User: The target is the phage gp6-like head-tail connector protein.

Target sequence: MLVSTDLAKGFLRVDEDAGEDAVIEELLMAAEQVVIGYLNRPVFESQAALDAAIQAGTAGDDPMVSNAAIRAAILKVCGEIYKNREDTAQSQSPVSLDFRRLVWAYRRFNGV

Starting nanobody, numbered sequentially along the chain: QVQLVESGGALVQPGGSLRLSCAASGFTLRTAFLRWYRQAPGKEREWVAGMTGNFGLASYEDSVKGRFTISRDDARNTVYLQMNSLKPEDTAVYYCNVLGTGNYWGQGTQVTVSS

Backbone model:
């Protein structure tokens, strides 16, 4: 995963004793996939991981290494998902696309 | 080795329904962003639908919204596209795609909507 559960809990201001680690881990995984889907390219946690995938022939086209902007976008999406699951009295909002401002420069458009 | 195999494409009349399947092997769908694309004759491949592999957050191209549903079955490691109210404009080869720490494509399945 590109962002740790501990960092996400700090960002969300979730109580340490709330017992939500498994749920937050699932939401982070989903948030990561949303951001990667927007970027339209493989994203690796480190240069070492990317290099290994290139050597194995599994890196795909236009891979990149994660960075602070990508991690910030993941946290933003995770926070949106987390907030929406707790707000049952309001009209349901889809996950905001505000994260796109953080990572637009890294996006690849379809070369098909 | 990662493999994606689409199936379920057929000839169907306008207004009909089809369900496409994409069986994956060599990785677990939960860890990737799952997508369906399509390519009509003489056109570029276009995105149709996407969802998170673990949580089921889905999004759709405007022209299929309300008619198509992307879903998955973890036990079968399979992605689905349920297509309802099919139109002649939906005629295309449909491709399954998974994106994560790699970018993998199936070979496609033909959908033809014609009277």
């Amino acid at each position: 995963m590109l962002v740790s559960t501990d960092l996400a809990k700090g960002f969300l201001r979730v109580d340490e004793d709330a017992g939500e680690d498994a749920v937050i881990e699932e939401l982070l995984m989903a948030a990561e996939q949303v951001v990667i889907g927007y970027l339209n390219r493989p994203v690796f946690e480190s240069q070492a991981a990317l290099d290994a995938a290139i050597q194995a022939g599994t890196a795909g086209d236009d891979p990149m290494v994660s960075n602070a902007a990508i991690r910030a976008a993941i946290l933003k999406v995770c926070g949106e998902i987390y907030k929406n699951r707790e707000d049952t009295a309001q009209s349901q909002s889809p996950v905001s696309l505000d994260f796109r401002r953080l990572v637009w420069a890294y996006r690849r458009f379809n070369g098909v | 080795q990662v493999q994606l195999v689409e199936s379920g494409g057929a000839l169907v009349q306008p207004g009909g329904s089809l369900r496409l399947s994409c069986a994956a092997s060599g990785f677990t769908l939960r860890t990737a962003f799952l997508r369906w694309y399509r390519q009509a004759p003489g056109k570029e491949r276009e995105w149709v639908a996407g969802m998170t592999g673990n949580f089921g957050l889905a999004s759709y191209e405007d022209s299929v919204k309300g008619r198509f549903t992307i879903s998955r079955d973890d036990a079968r490691n399979t992605v689905y596209l349920q297509m309802n109210s099919l139109k002649p404009e939906d005629t295309a080869v449909y491709y399954c795609n998974v994106l994560g720490t790699g970018n993998y494509w199936g070979q496609g399945t033909q959908v033809t909507v014609s009277s």

Model: Every structure and change in binding described here is computed rather than measured.

User: Does the N54L variant retain less affinity for the target than the starting design?

Model: Yes, it is predicted to retain far less. In the binder's CDR2, N54 hydrogen-bonds to the target's E26, Q33 and the backbone of E26 and A30, while resting against M29 and A30. The leucine variant has no reliable pose, probably because a hydrocarbon side chain cannot maintain that polar network.

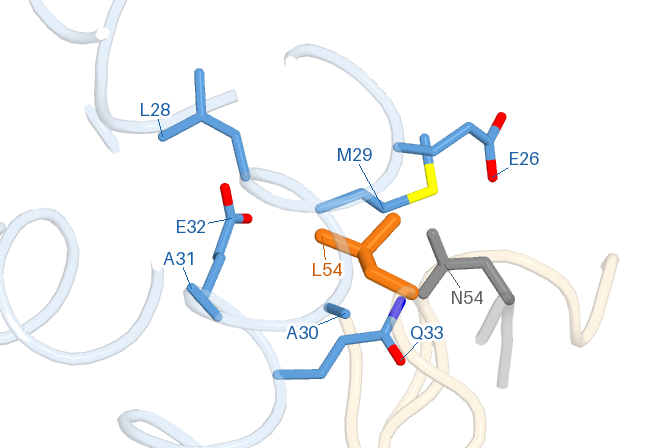
N54L overlaid on the earlier pose, with the old side chain gray, the new one orange, and target residues including E26, A30 and Q33 blue. Each close-up shows one of several predicted models, with close polar atoms joined by dashes; the discussion ignores those that don't recur across predictions.

User: Tell me whether R35Y improves the binder's affinity.

Model: No, predicted affinity drops sharply. R35 in CDR1 hydrogen-bonds to the target's N40, and with tyrosine the binder cannot be placed with confidence. A rigid ring may be unable to reproduce arginine's reach and bonding geometry.

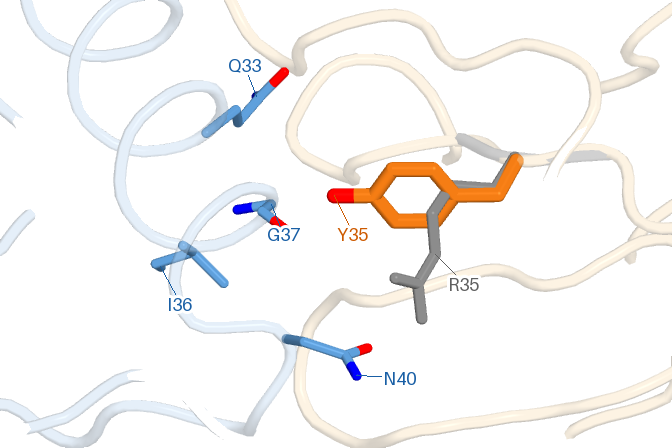
R35Y overlaid on the earlier pose, near target I36, G37 and N40.

User: Is this binder improved by F55Y?

Model: It appears so; predicted binding improves. Both rings at this CDR2 position lie against the target's L27, A30 and I81. The added hydroxyl forms no new bond, and framework Y37 loses its hydrogen bond to target N110, so the contacts leave the gain unexplained. F55Y is carried forward.

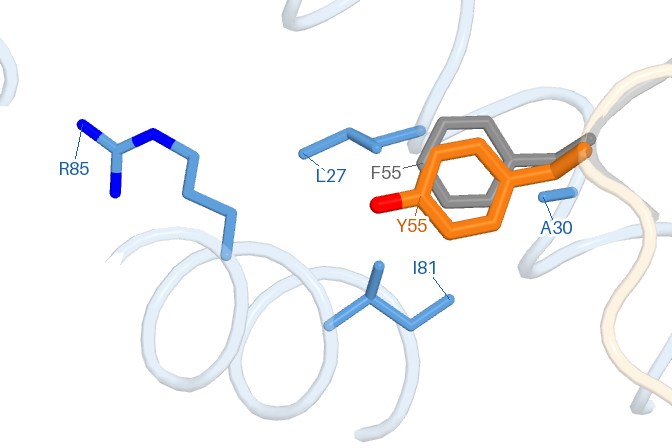
F55Y beside target L27, A30, I81 and R85.

User: Does A32L leave the binder's affinity intact?

Model: No, predicted affinity actually increases. Alanine and leucine alike only graze the target's Q33. Nearby, however, the binder's T31 settles against target M29, and its N54 adds a hydrogen bond to the backbone of target A30. The larger side chain may act indirectly by adjusting CDR1. A32L joins F55Y in the best design so far.

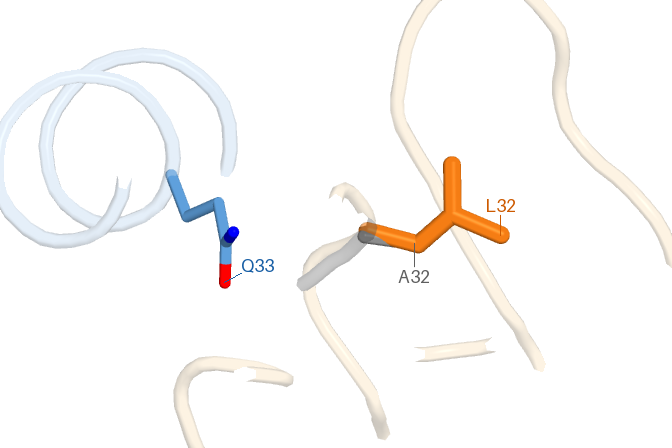
A32L next to target Q33.

User: Describe the change in predicted affinity resulting from T31H with G102W.

Model: Predicted affinity falls steeply. T31 in CDR1 rests on the target's M29, while G102 in CDR3 skims its P42, T58 and A59. With both substitutions, no dependable pose emerges. Either ring could crowd the interface, and losing glycine could strain the loop, but this round cannot separate the effects.

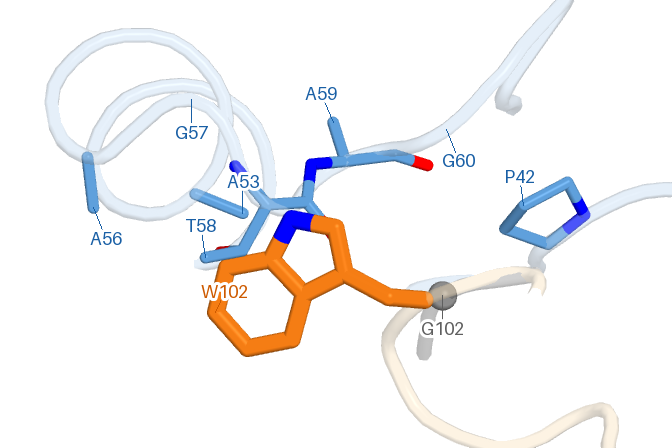
G102W overlaid on the earlier pose, near target P42, T58 and A59.

User: Is it correct to say that T31F outperforms the best design so far?

Model: Incorrect; it is predicted to underperform by a wide margin. Threonine's contact with target M29 gives way to an uncertain binding arrangement. Phenylalanine often pairs well with methionine, so the difficulty may be room for a rigid ring, which could also apply to histidine here.

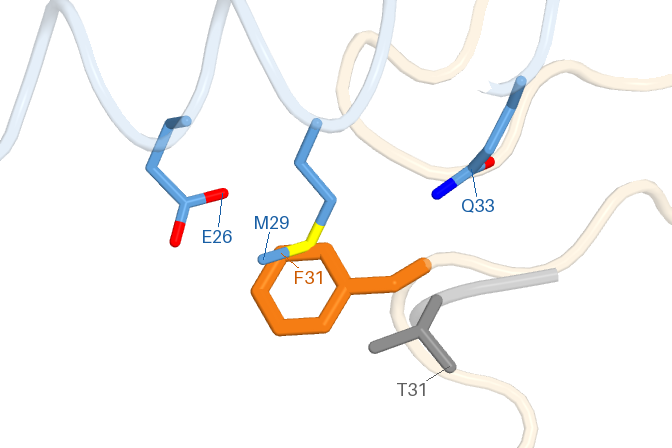
T31F overlaid on the earlier pose, near target E26, M29 and Q33.

User: Does the R30F variant retain less affinity than the best design so far?

Model: Yes, much less in the prediction. R30 in CDR1 forms a salt bridge with the target's E26, and its backbone hydrogen-bonds to target Q33. Phenylalanine yields no trustworthy pose. It cannot pair with the acidic E26, which plausibly contributes to the loss.

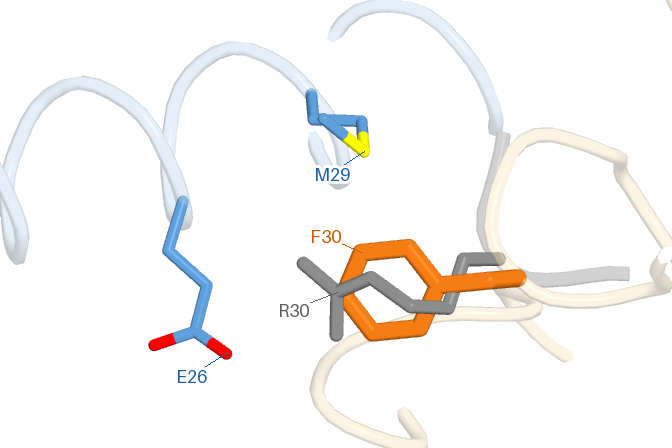
R30F near target E26 and M29.

User: Tell me whether N103Q with Y104R improves affinity.

Model: No, predicted affinity is about steady. In CDR3, N103 brushes the target's P42, whereas Q103 hydrogen-bonds to its D61. Position 104 hardly reaches target T58 as either residue. The binder also gains a T31 backbone hydrogen bond to target Q33 and an L57 contact with target P94. These extra contacts bring no clear benefit, and the pair is not kept.

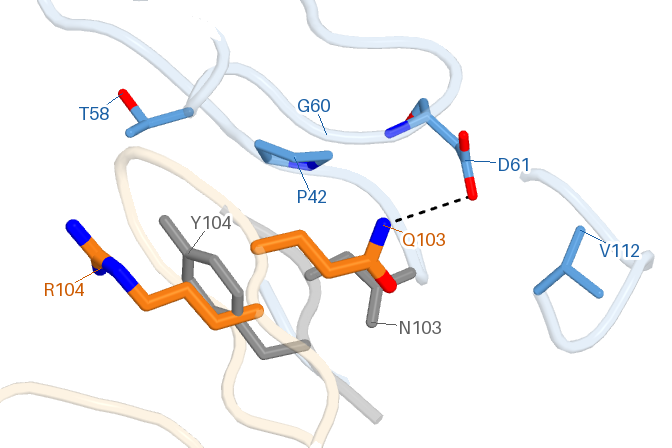
N103Q and Y104R near target P42, T58 and D61.

User: Is the binder improved by L32F together with Y55M?

Model: It appears so; modelled binding strengthens. F32, like leucine, only grazes the target's Q33. M55 keeps tyrosine's contacts with target L27 and A30 but gives up I81. The binder's T31 also loosens from target M29, and its N54 loses the hydrogen bond to target Q33.

Flexible methionine may fit this nonpolar patch well, or F32 may support CDR1, but the contacts do not explain the gain and neither substitution can be credited alone. Both are carried forward.

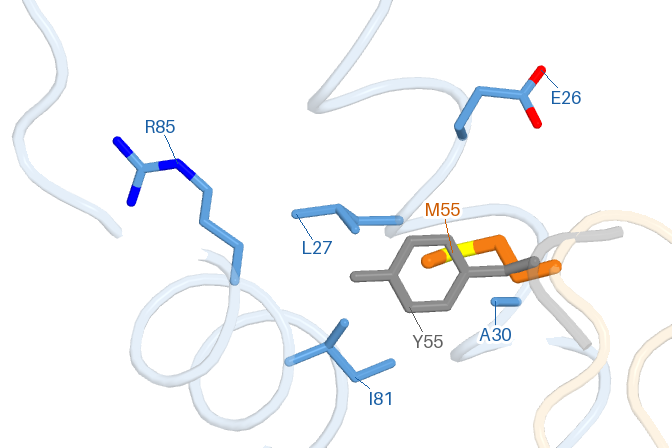
Y55M beside target L27, A30 and I81.

User: Do G53L and G100S together leave affinity intact?

Model: No, predicted affinity drops. Position 53 in CDR2 keeps its backbone hydrogen bond to the target's Q33, and position 100 in CDR3 keeps its bond to the backbone of target V43. The binder's N54 even regains its bond to Q33. The cost is not evident in the contacts, though one or both sites may need glycine's backbone freedom.

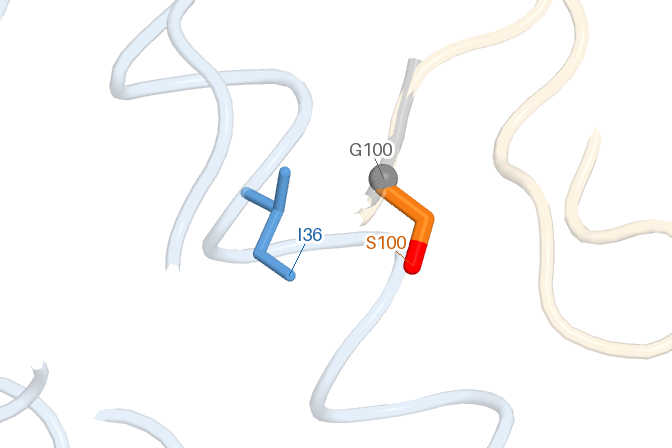
G100S near target I36.

User: Describe the change in predicted affinity resulting from T52S.

Model: Predicted affinity falls. Threonine and serine at this CDR2 position both sit against the target's A30 and Q33. Serine keeps the hydroxyl but lacks the methyl group, so it probably fills the space less snugly.

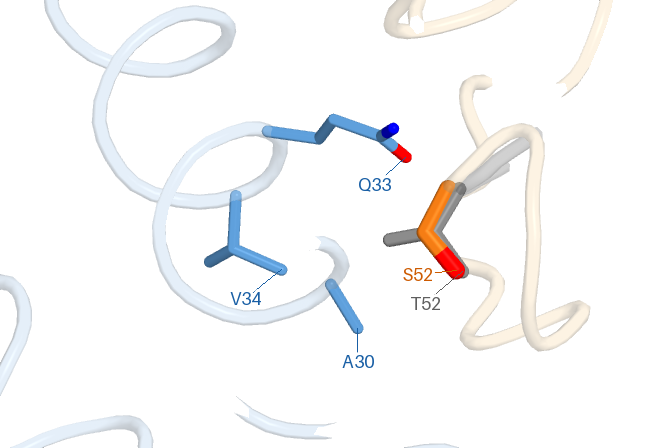
T52S beside target A30, Q33 and V34.

User: Is it correct to say that F33R with Y104S outperforms the best design so far?

Model: Incorrect; it is predicted to do far worse. F33 in CDR1 lies over the target's Q33 and G37, while Y104 scarcely meets target T58. The double variant has no convincing pose. Glycine leaves a flat patch on a helix that suits a ring, making F33R the likelier cause, although it is not tested alone.

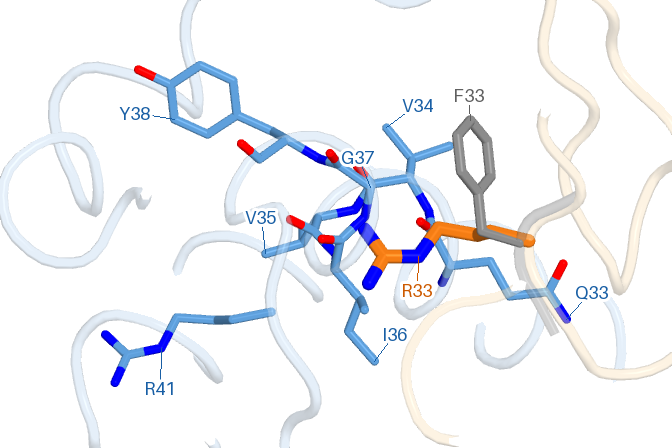
F33R overlaid on the earlier pose, near target Q33, V34 and G37.

User: Does the T31Q variant retain less affinity than the best design so far?

Model: No, it is predicted to retain about the same. T31 now only brushes the target's M29 and Q33, and glutamine brushes just Q33. A flexible polar chain can perhaps turn away where a ring cannot. Threonine stays.

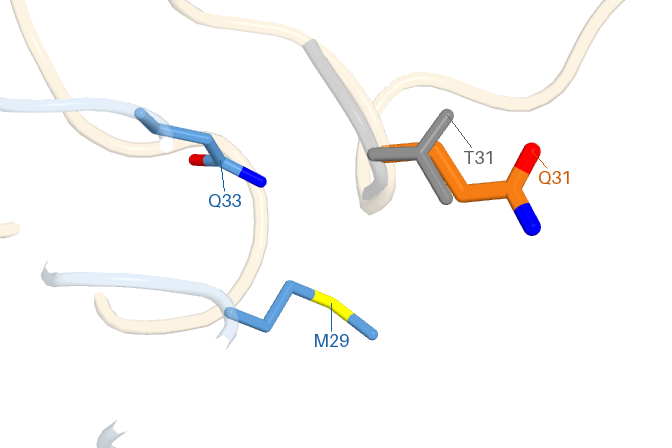
T31Q near target M29 and Q33.

User: Tell me whether T52Q improves affinity.

Model: No, predicted affinity drops sharply. Glutamine keeps threonine's contacts with the target's A30 and Q33 and extends to V34, but the binder's L57 comes away from target I81. The longer chain may displace CDR2. Taken with the serine result, this suggests a space closely matched to threonine.

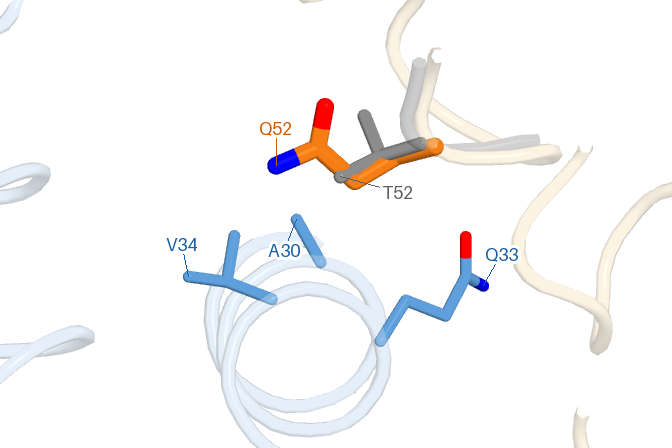
T52Q beside target A30, Q33 and V34.

User: Is the binder improved by R35K with N54R?

Model: It appears not; predicted binding worsens greatly. R35 hydrogen-bonds to the target's N40, and N54 to its E26 and the helix backbone at E26 and A30. With both replaced, the pose becomes unreliable. Lysine lacks arginine's broad bonding group, and arginine may be too long for asparagine's niche. Either could be responsible.

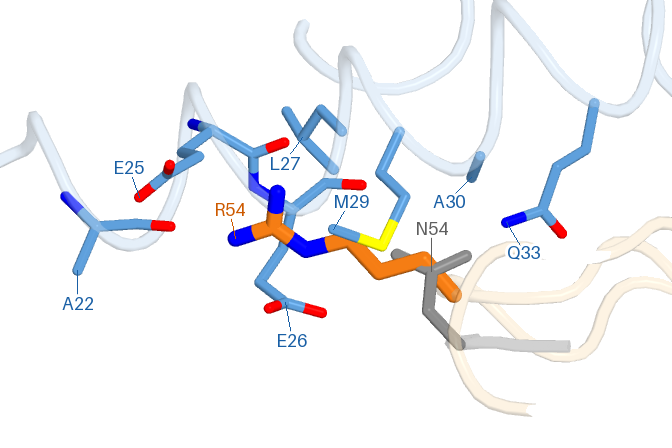
N54R overlaid on the earlier pose, near target E26, M29 and A30.

User: Do R30K and L57R together leave affinity intact?

Model: No, predicted affinity drops a long way. K30 preserves the salt bridge to the target's E26 and the backbone bond to Q33, and adds contact with M29. R57 in CDR2 touches target I81, as leucine does. The contacts do not account for the loss. A charge beside nonpolar I81 may be costly, or lysine may be a poor stand-in for arginine.

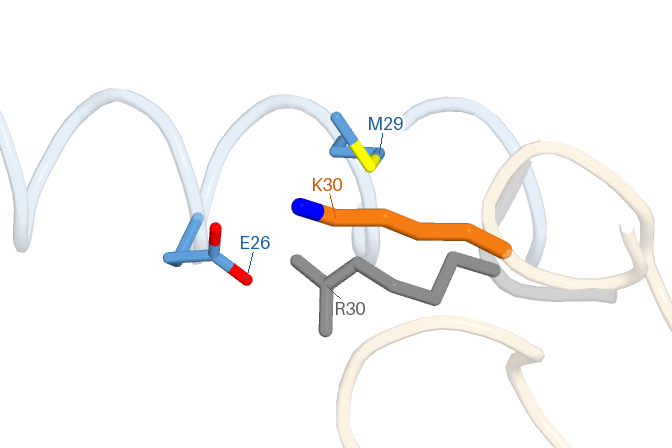
R30K near target E26 and M29.

User: Which design comes out best overall?

Model: The one with A32F and F55M relative to the start, reached through F55Y, A32L and then L32F with Y55M. It is predicted to bind far better than the starting nanobody, with a confidently modelled interface.

Final sequence: QVQLVESGGALVQPGGSLRLSCAASGFTLRTFFLRWYRQAPGKEREWVAGMTGNMGLASYEDSVKGRFTISRDDARNTVYLQMNSLKPEDTAVYYCNVLGTGNYWGQGTQVTVSS

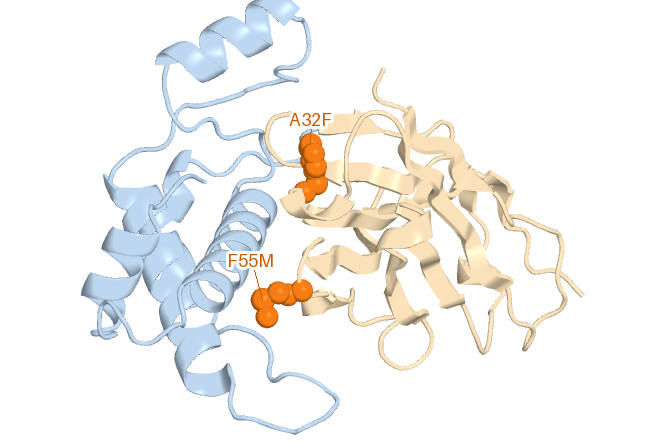
The final complex, with the target pale blue, the binder pale orange and the side chains that differ from the start as orange spheres.

User: What does this target want from a binder?

Model: Along the target helix from E26 to G37, the predictions favor R30 pairing with E26, a compact N54 bonding to E26 and the helix backbone, a snug T52 against A30 and Q33, and an aromatic F33 over G37. The target's nonpolar L27, A30 and I81 are met by the binder's hydrophobic M55 and L57. A large hydrophobic residue at binder position 32 also seems favored, despite making little direct contact.

On the adjoining target loop, the predictions favor R35 bonding to N40. The binder's G100 pairs with the backbone of V43, while its L99 covers I36 and N40 to P42 and its T101 meets F44, though those two side chains are never varied.

The predictions disfavor aromatic rings at binder positions 30, 31 and 35, leucine at 54, and shrinking or lengthening T52. Evidence from paired substitutions also suggests caution about a charge at 33 or 57 and about replacing G53, G100 or G102. Extra contacts alone do not reliably improve predicted binding.